Editing a minibinder against a LAGLIDADG endonuclease

The target is a LAGLIDADG endonuclease from leotiomyceta, possibly a single domain of it.

Target sequence: MRLIAGTVTNMGVKRSLFTKVSCRKLHSSPNQQERLNKLVQDENYKFWLGGFVEGEGSLVVSLVKNPRVTHGLALQPEFNVVQHENGIDILYSLQAIFEAKGSVHKKSGSQDVWVYSLKGTQNLHTLVLPFFNKYVITYSSKFKGEVFYKFSLIINKLNDNRNKTFSKEEIIDLIKLVYSYNPDTKGKSRKRTLQETIDIINQNT

Starting binder: GDEAFEALMRLALFLLERLVSDPEDEEVKGQAQAALEQLAAMAEASGSPDHQRQTAESIKFYRDIRRFAEQGNPDADPIGN

Structure prediction before any mutation:
């Protein structure tokens, strides 16, 4: 009780335990937003940006180990683009094209590297998938097309079932799809093997 | 009663699990905050140490979700291309 007095409402006077706090999330200025909104309406610019995203964008699914969630593992999908500070205007263009959603922030532990990051199954489903389909995939490599297809399957499954608890079998199927992005992981880029991840799910009680 | 608290706690934990996967879902975030605020009010009114402990742990869970979304999650294994 007392240890939580500073973190929990006392005397019923507080309006909210969760006052909104903005940190590390940046948006362009109002004048810059207006210019960017006009720019991202240009079909030629959108196709150029699609080519840029094909080369520089990442479709990521983070596997989050957490004993508090069903089966001990959660999937956190994300679209991101990493750029040197000199390319930050492109990150703001991505933010503008995706309805001002997502964040532009400096990558932790880096001097001059910035990230545009868009998370959220609904955001990805309604904004990122259509952008890729129209402006990116038509002209992309076969390998990138296959990654996008797998990402789409994962996003659609998560979006269609967001009010449902997945079975172990269903989660394992999604995890296998995520691991198939890059069957040959160059070096030690991943924290866990596919089997170690499956073991987390099967051993979670 | 205990049944009302337990039912709301189950809802809160379900919403928190969704936020682990989708920490920027504003609708779910708002629903989770409202549920946790109501749980805190119920635990304070009842004086139940068990309810107060469970509520504090759930609020910490929410705050951890927010911290990891903002600062990165060391338990995450990002798989991308």
């Amino acid at each position: 009780m007392r240890l939580i007095a500073g973190t929990v409402t006392n005397m019923g006077v507080k309006r909210s335990l969760f006052t909104k706090v903005s940190c590390r999330k940046l948006h362009s200025s109002p004048n810059q937003q207006e210019r960017l909104n006009k720019l991202v309406q240009d079909e030629n610019y959108k196709f150029w940006l699609g080519g840029f995203v094909e080369g520089e964008g990442s479709l990521v699914v983070s596997l989050v180990k957490n004993p508090r969630v069903t089966h001990g593992l959660a999937l956190q999908p994300e679209f991101n683009v990493v750029q040197h500070e000199n390319g930050i205007d492109i990150l703001y263009s991505l933010q503008a094209i995706f309805e001002a959603k997502g964040s532009v922030h400096k990558k932790s532990g880096s001097q001059d590297v910035w990230v545009y990051s868009l998370k959220g199954t609904q955001n990805l489903h309604t904004l990122v998938l259509p952008f890729f389909n129209k402006y990116v995939i038509t002209y992309s490599s076969k390998f990138k097309g296959e990654v996008f297809y797998k990402f789409s399957l994962i996003i659609n499954k998560l979006n269609d079932n967001r009010n449902k608890t997945f079975s172990k079998e269903e989660i394992i199927d999604l995890i296998k799809l995520v691991y198939s992005y890059n069957p040959d992981t160059k070096g030690k880029s991943r924290k866990r093997t596919l089997q170690e991840t499956i073991d987390i799910i099967n051993q979670n009680t | 009663g205990d049944e009302a608290f337990e039912a709301l706690m189950r809802l809160a934990l379900f919403l928190l699990e969704r936020l682990v996967s989708d920490p920027e879902d504003e609708e779910v975030k708002g629903q989770a905050q409202a549920a946790l605020e109501q749980l805190a009010a119920m635990a304070e009114a009842s004086g139940s140490p068990d309810h107060q402990r469970q509520t504090a742990e759930s609020i910490k869970f929410y705050r951890d979700i927010r911290r990891f979304a903002e600062q990165g999650n060391p338990d995450a294994d990002p798989i991308g291309n």

The binder has 81 residues, forming three helices and a short terminal strand. Helix 1 lies against the target's V69, T70 and A74, while helices 2 and 3 gather around the target's F18. The binder's tail makes backbone hydrogen bonds with the target strand carrying L59, V61 and L63.

All structures here are computed, and each outcome comes from assessing the modelled interface rather than from an experiment. Every round edits the parent, meaning the best binder so far.

1. Q: What do R63Q and N81L do? A: Predicted binding is essentially unchanged, so the parent stays. Binder position 63, in helix 3, only grazes the target's L17 either way. At the tail's tip, leucine keeps the backbone bond to target L59 and trades packing on F143 and V147 for a largely hydrophobic patch including V61, F151 and V178. The extra packing brings no evident gain.

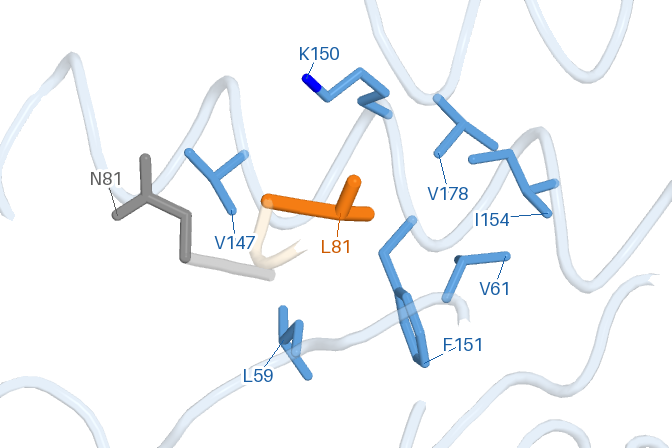
N81L near target L59, V61, F151 and V178, with the old side chain gray, the new one orange and target residues blue. Each close-up shows one of several predicted models, with close polar atoms joined by dashes; some don't hold up in repeat predictions, and the text doesn't count them.

2. Q: How does the binder fare with F14V and I79V? A: Predicted binding is weaker, and both edits are dropped. In helix 1, valine loses the phenylalanine's contact with target N163. In the strand, V79 retains the isoleucine's partners, including target L63, V178 and Y179, but offers them less hydrophobic surface. Either shrinkage could be responsible.

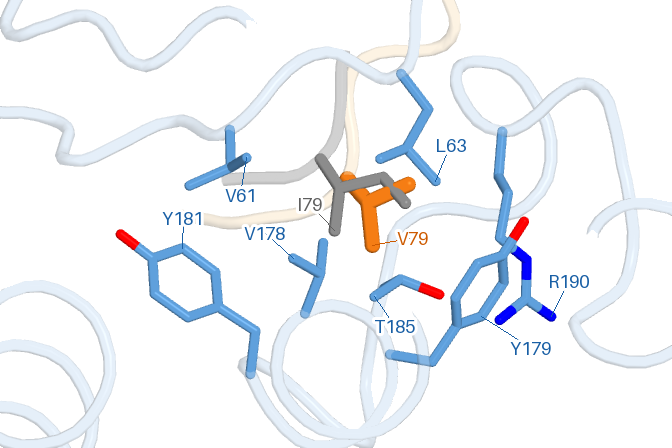
I79V among target V61, L63, V178 and Y179.

3. Q: What follows from E17D with R63K? A: The pair reduces predicted binding and is discarded. Aspartate in helix 1 preserves the glutamate's packing on target V69 and T70 and its hydrogen bonds to T70, while K63 still only brushes target L17. Elsewhere, binder P23 loses target Q76, and binder D75 loses its backbone bond to target K65. The shorter acid may hold its partners at the cost of a small displacement.

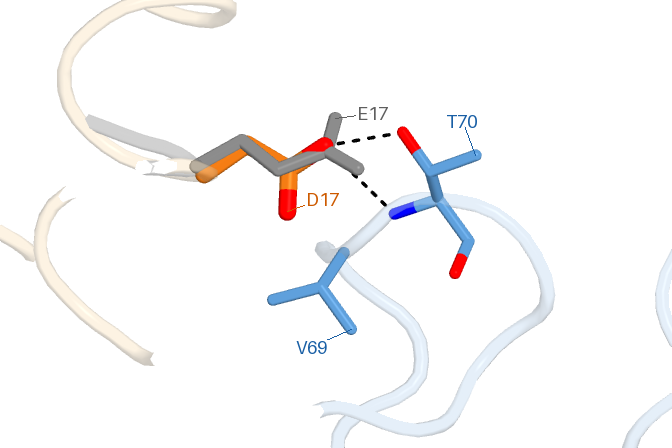
E17D beside target V69 and T70.

4. Q: And A40I together with N73T? A: Predicted binding is reduced, so the parent stands. Isoleucine in helix 2 hardly reaches target L17, like the alanine before it. In the loop before the strand, threonine turns a glancing contact with target V64 into packing and hydrogen-bonds to target Q76. However, the pose shifts and binder P74 loses its bond to target K191, which may help offset those gains.

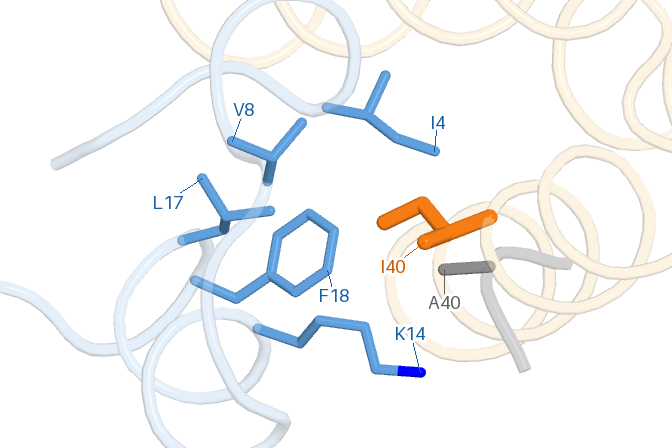
A40I near target L17 and F18.

5. Q: What happens when E17D is paired with A56R? A: Predicted binding is weaker, and neither edit is kept. Binder position 56, in helix 3, has no steady target contact before or after. D17 again holds target V69 and T70, and the same contacts of binder P23 and D75 disappear as in round 3. The repetition points toward E17D, although it is not tested alone.

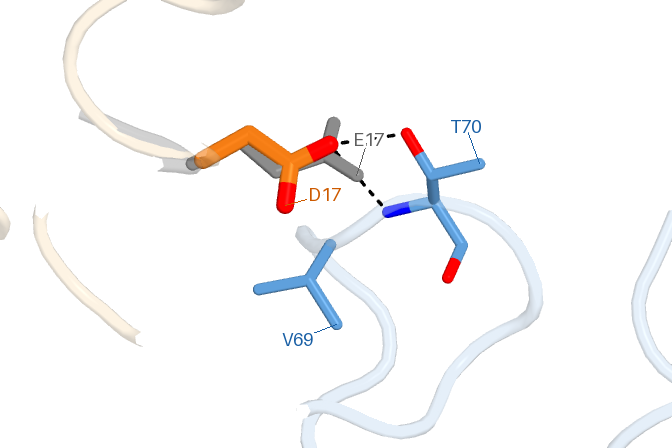
E17D with target V69 and T70.

6. Q: What comes of E57D and N81S? A: Predicted binding is improved, and this design becomes the parent. In helix 3, E57 scarcely meets target R68, whereas D57 forms a salt bridge with it. Serine at the tip keeps the asparagine's backbone bond to target L59 and its packing on F143 and V147. A better-placed negative charge is a plausible cause, but the two edits cannot be separated.

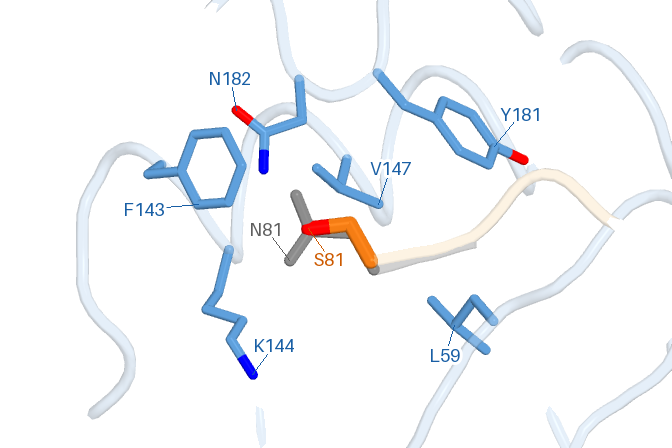
N81S near target L59, F143 and V147.

7. Q: How do Q33E and G80P affect the design? A: They weaken predicted binding and are set aside. Binder position 33, in helix 2, still packs on target F18, now bringing a charge beside the ring. Proline replaces a strand glycine that lightly touches target L59, V60 and Y181, and packs on target T185 instead. Its rigid ring may distort the tail, since binder S81 leaves target F143 and V147. The binder's D57 salt bridge also goes.

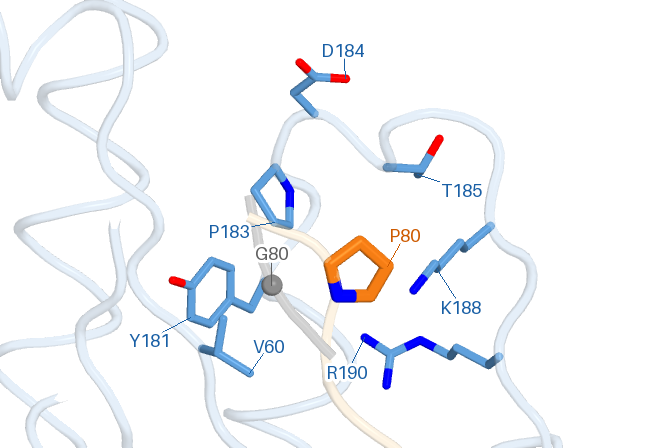
G80P near target V60, Y181 and T185.

8. Q: What about Q33L with R66L? A: Predicted binding is reduced, leaving the parent in place. Leucine might seem a natural partner for target F18, yet L33 loses the contact that glutamine makes. Binder position 66, in helix 3, has no steady target partner in either form. The bridge from binder D57 to target R68 is also lost, for no obvious local reason.

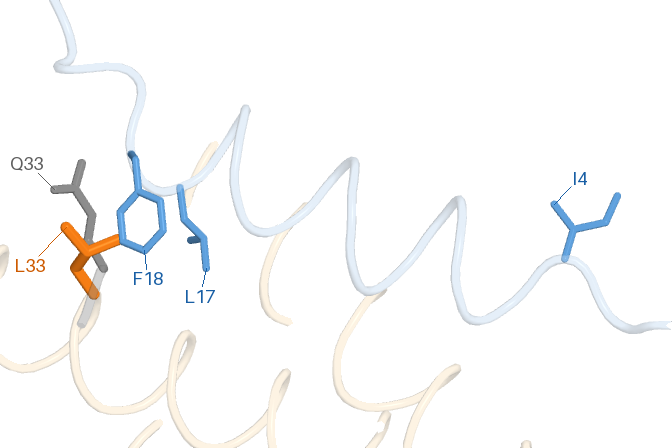
Q33L near target L17 and F18.

9. Q: Where do D22I and E70D lead? A: Predicted binding is far weaker, and the pair is rejected. The complex has no reliable pose, so new contacts cannot be read. In the parent, binder D22 lies in the loop after helix 1, against target G120, while E70 in helix 3 has no steady partner. Aspartate often stabilizes such turns, so a branched hydrophobic replacement may disrupt this one.

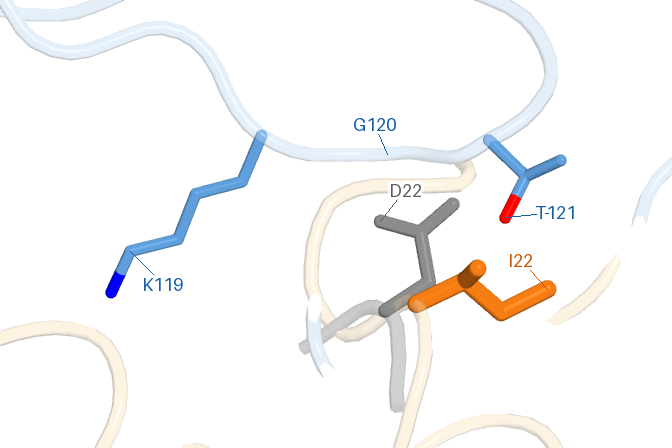
D22I with target K119, G120 and T121.

10. Q: What is the effect of E44L and A76V? A: Predicted binding is weaker, so the parent is retained. Binder position 44, in helix 2, stays clear of the target. In the strand, valine packs on target V64 but loses the alanine's backbone bond to target K191. The pose shifts and the binder's D57 salt bridge breaks, suggesting that the added bulk fits only by moving the binder.

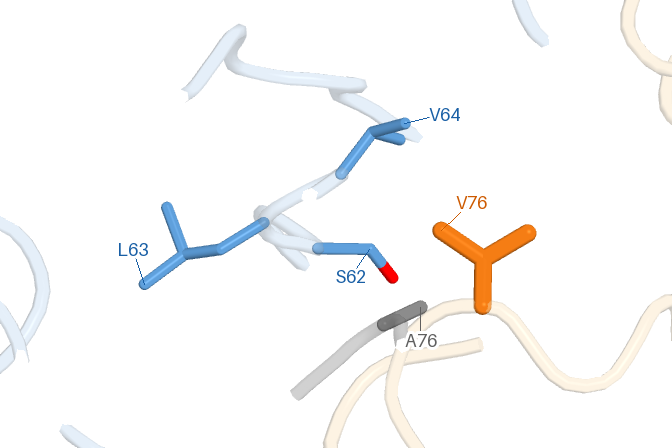
A76V beside target S62, L63 and V64.

11. Q: What do S21W and F61W bring? A: Predicted binding is much stronger, and both edits pass into the new parent. At the end of helix 1, serine's hydrogen bond to the backbone of target L75 gives way to tryptophan packing on target A74, L75, L158, F166 and I171. In helix 3, W61 rests on target R68, as the phenylalanine does. Filling a hydrophobic pocket with W21 probably explains most of the gain, though neither edit is isolated.

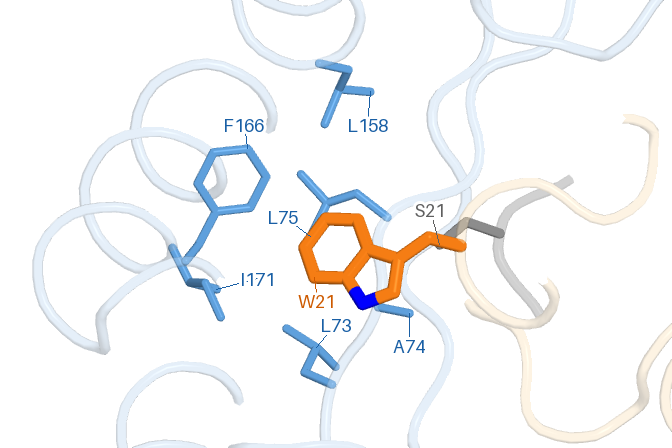
S21W among target A74, L75, L158, F166 and I171.

12. Q: How do E27D and E70D compare with the parent? A: Predicted binding is about the same, and they are not adopted. Shortening binder E27, in helix 2, removes a salt bridge to target R162, apparently a dispensable one. Binder position 70 merely swaps a faint contact with target K20 for one with S22. This tolerance of E70D, albeit in a different parent, makes D22I the likelier cause in round 9.

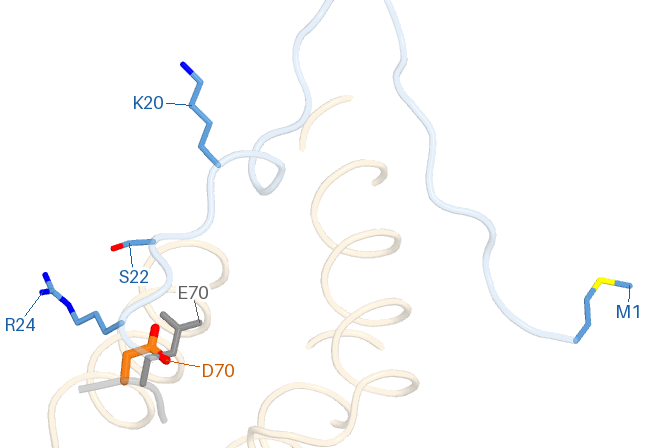
E70D near target K20 and S22.

13. Q: What results from E17R with R63K? A: Predicted binding is reduced, and the parent carries on. Binder R17 still touches target V69 but loses the packing and hydrogen bonds with T70, whose backbone and hydroxyl seem to suit an acid. K63 also gives up the hydrogen bond that R63 makes to the backbone of target L17 in this parent. Both losses may contribute.

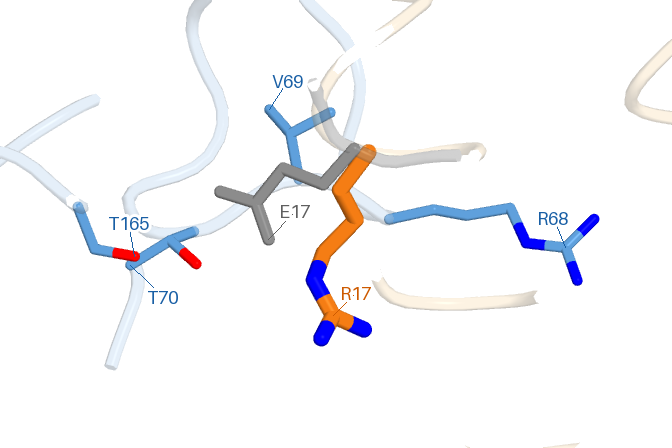
E17R near target R68, V69 and T70.

14. Q: What about V20M and I59L? A: They leave predicted binding roughly unchanged, so the parent remains. Methionine in helix 1 keeps the contacts with target V69 and Q76 and adds N66. Leucine in helix 3 packs on target L17 and F18, which isoleucine only skims. The binder's D57 salt bridge disappears, perhaps cancelling the added packing.

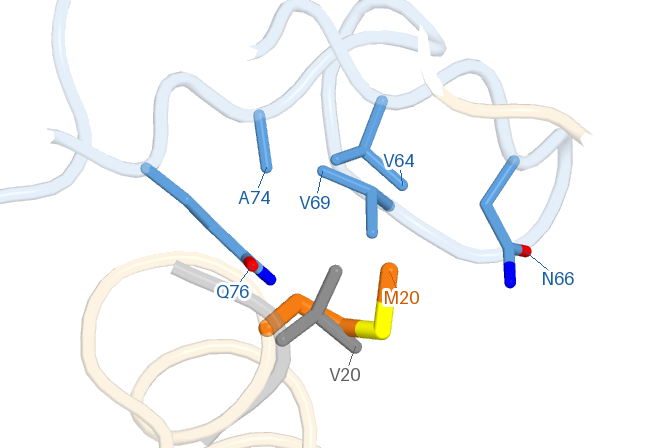
V20M near target N66, V69 and Q76.

15. Q: How does Q33E fare alongside N73G? A: Predicted binding is weaker, and both are dropped. Binder E33 still packs on target F18, while G73 loses only a faint touch on target V64. The contacts explain little here. Charge beside the ring or a more flexible loop could be the cost.

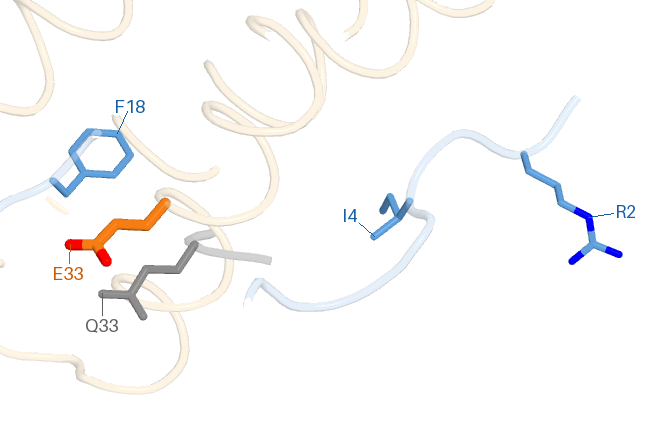
Q33E near target R2, I4 and F18.

16. Q: What do K29P and E37D do? A: Predicted binding is reduced, so neither is carried forward. Both lie in helix 2, where binder position 29 has no steady target contact. The shorter D37 no longer packs on target F18, and binder L36 and Y62 lose that ring too. Proline may disturb the helix, or the lost reach may loosen the cluster.

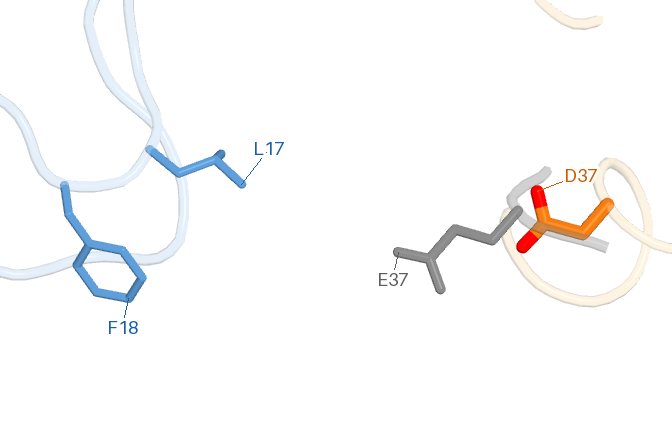
E37D beside target L17 and F18.

17. Q: What happens with E70F and G80M? A: Predicted binding is greatly reduced, and the parent is kept. Binder F70 loses the glutamate's slight contact with target K20, and M80 only grazes target S58 and N182. More tellingly, neighbouring binder I79 loses its backbone bond to target V61 and its packing on L63 and Y179. Replacing the glycine probably unseats the strand, though F70 may contribute.

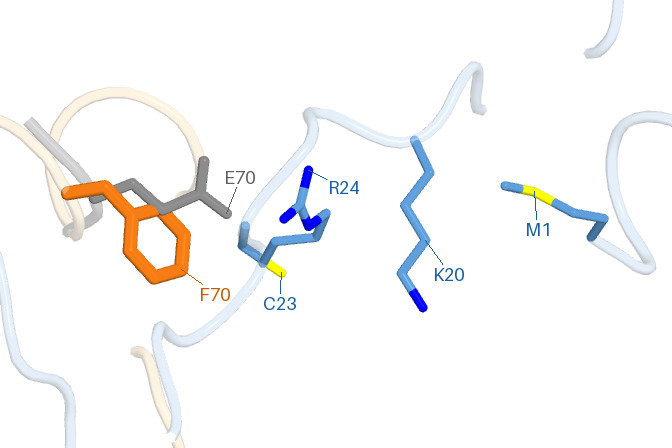
E70F near target K20, C23 and R24.

The best design is the one from round 11, carrying S21W, E57D, F61W and N81S. Its modelled interface is confident, and its predicted binding is much stronger than that of the start.

Final binder: GDEAFEALMRLALFLLERLVWDPEDEEVKGQAQAALEQLAAMAEASGSPDHQRQTADSIKWYRDIRRFAEQGNPDADPIGS

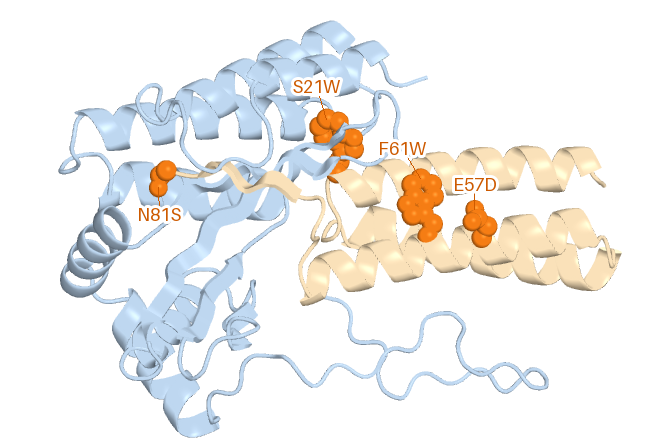
The final complex, with the target pale blue, the binder pale orange and side chains that differ from the start as orange spheres.

What does this target want? The predictions favor a large aromatic at binder position 21, in the pocket lined by target L75, L158, F166 and I171. They also favor an intact terminal strand, with backbone bonds from binder positions 77, 79 and 81, hydrophobic I79, and small A76 and G80.

Around these anchors, the favored binder has glutamate at 17 for target T70, aspartate at 22 beside target T121, and aspartate at 57 and an aromatic at 61 for target R68. Binder Q33, L36, E37 and Y62 surround target F18. Positions 20, 27, 59 and 81 appear more tolerant.

Since all edits come in pairs, these preferences are inferences. The predictions argue against bulk or proline in place of the strand's small residues, a hydrophobic residue at 22, shortening or reversing the charge at 17, and disturbing the cluster around target F18.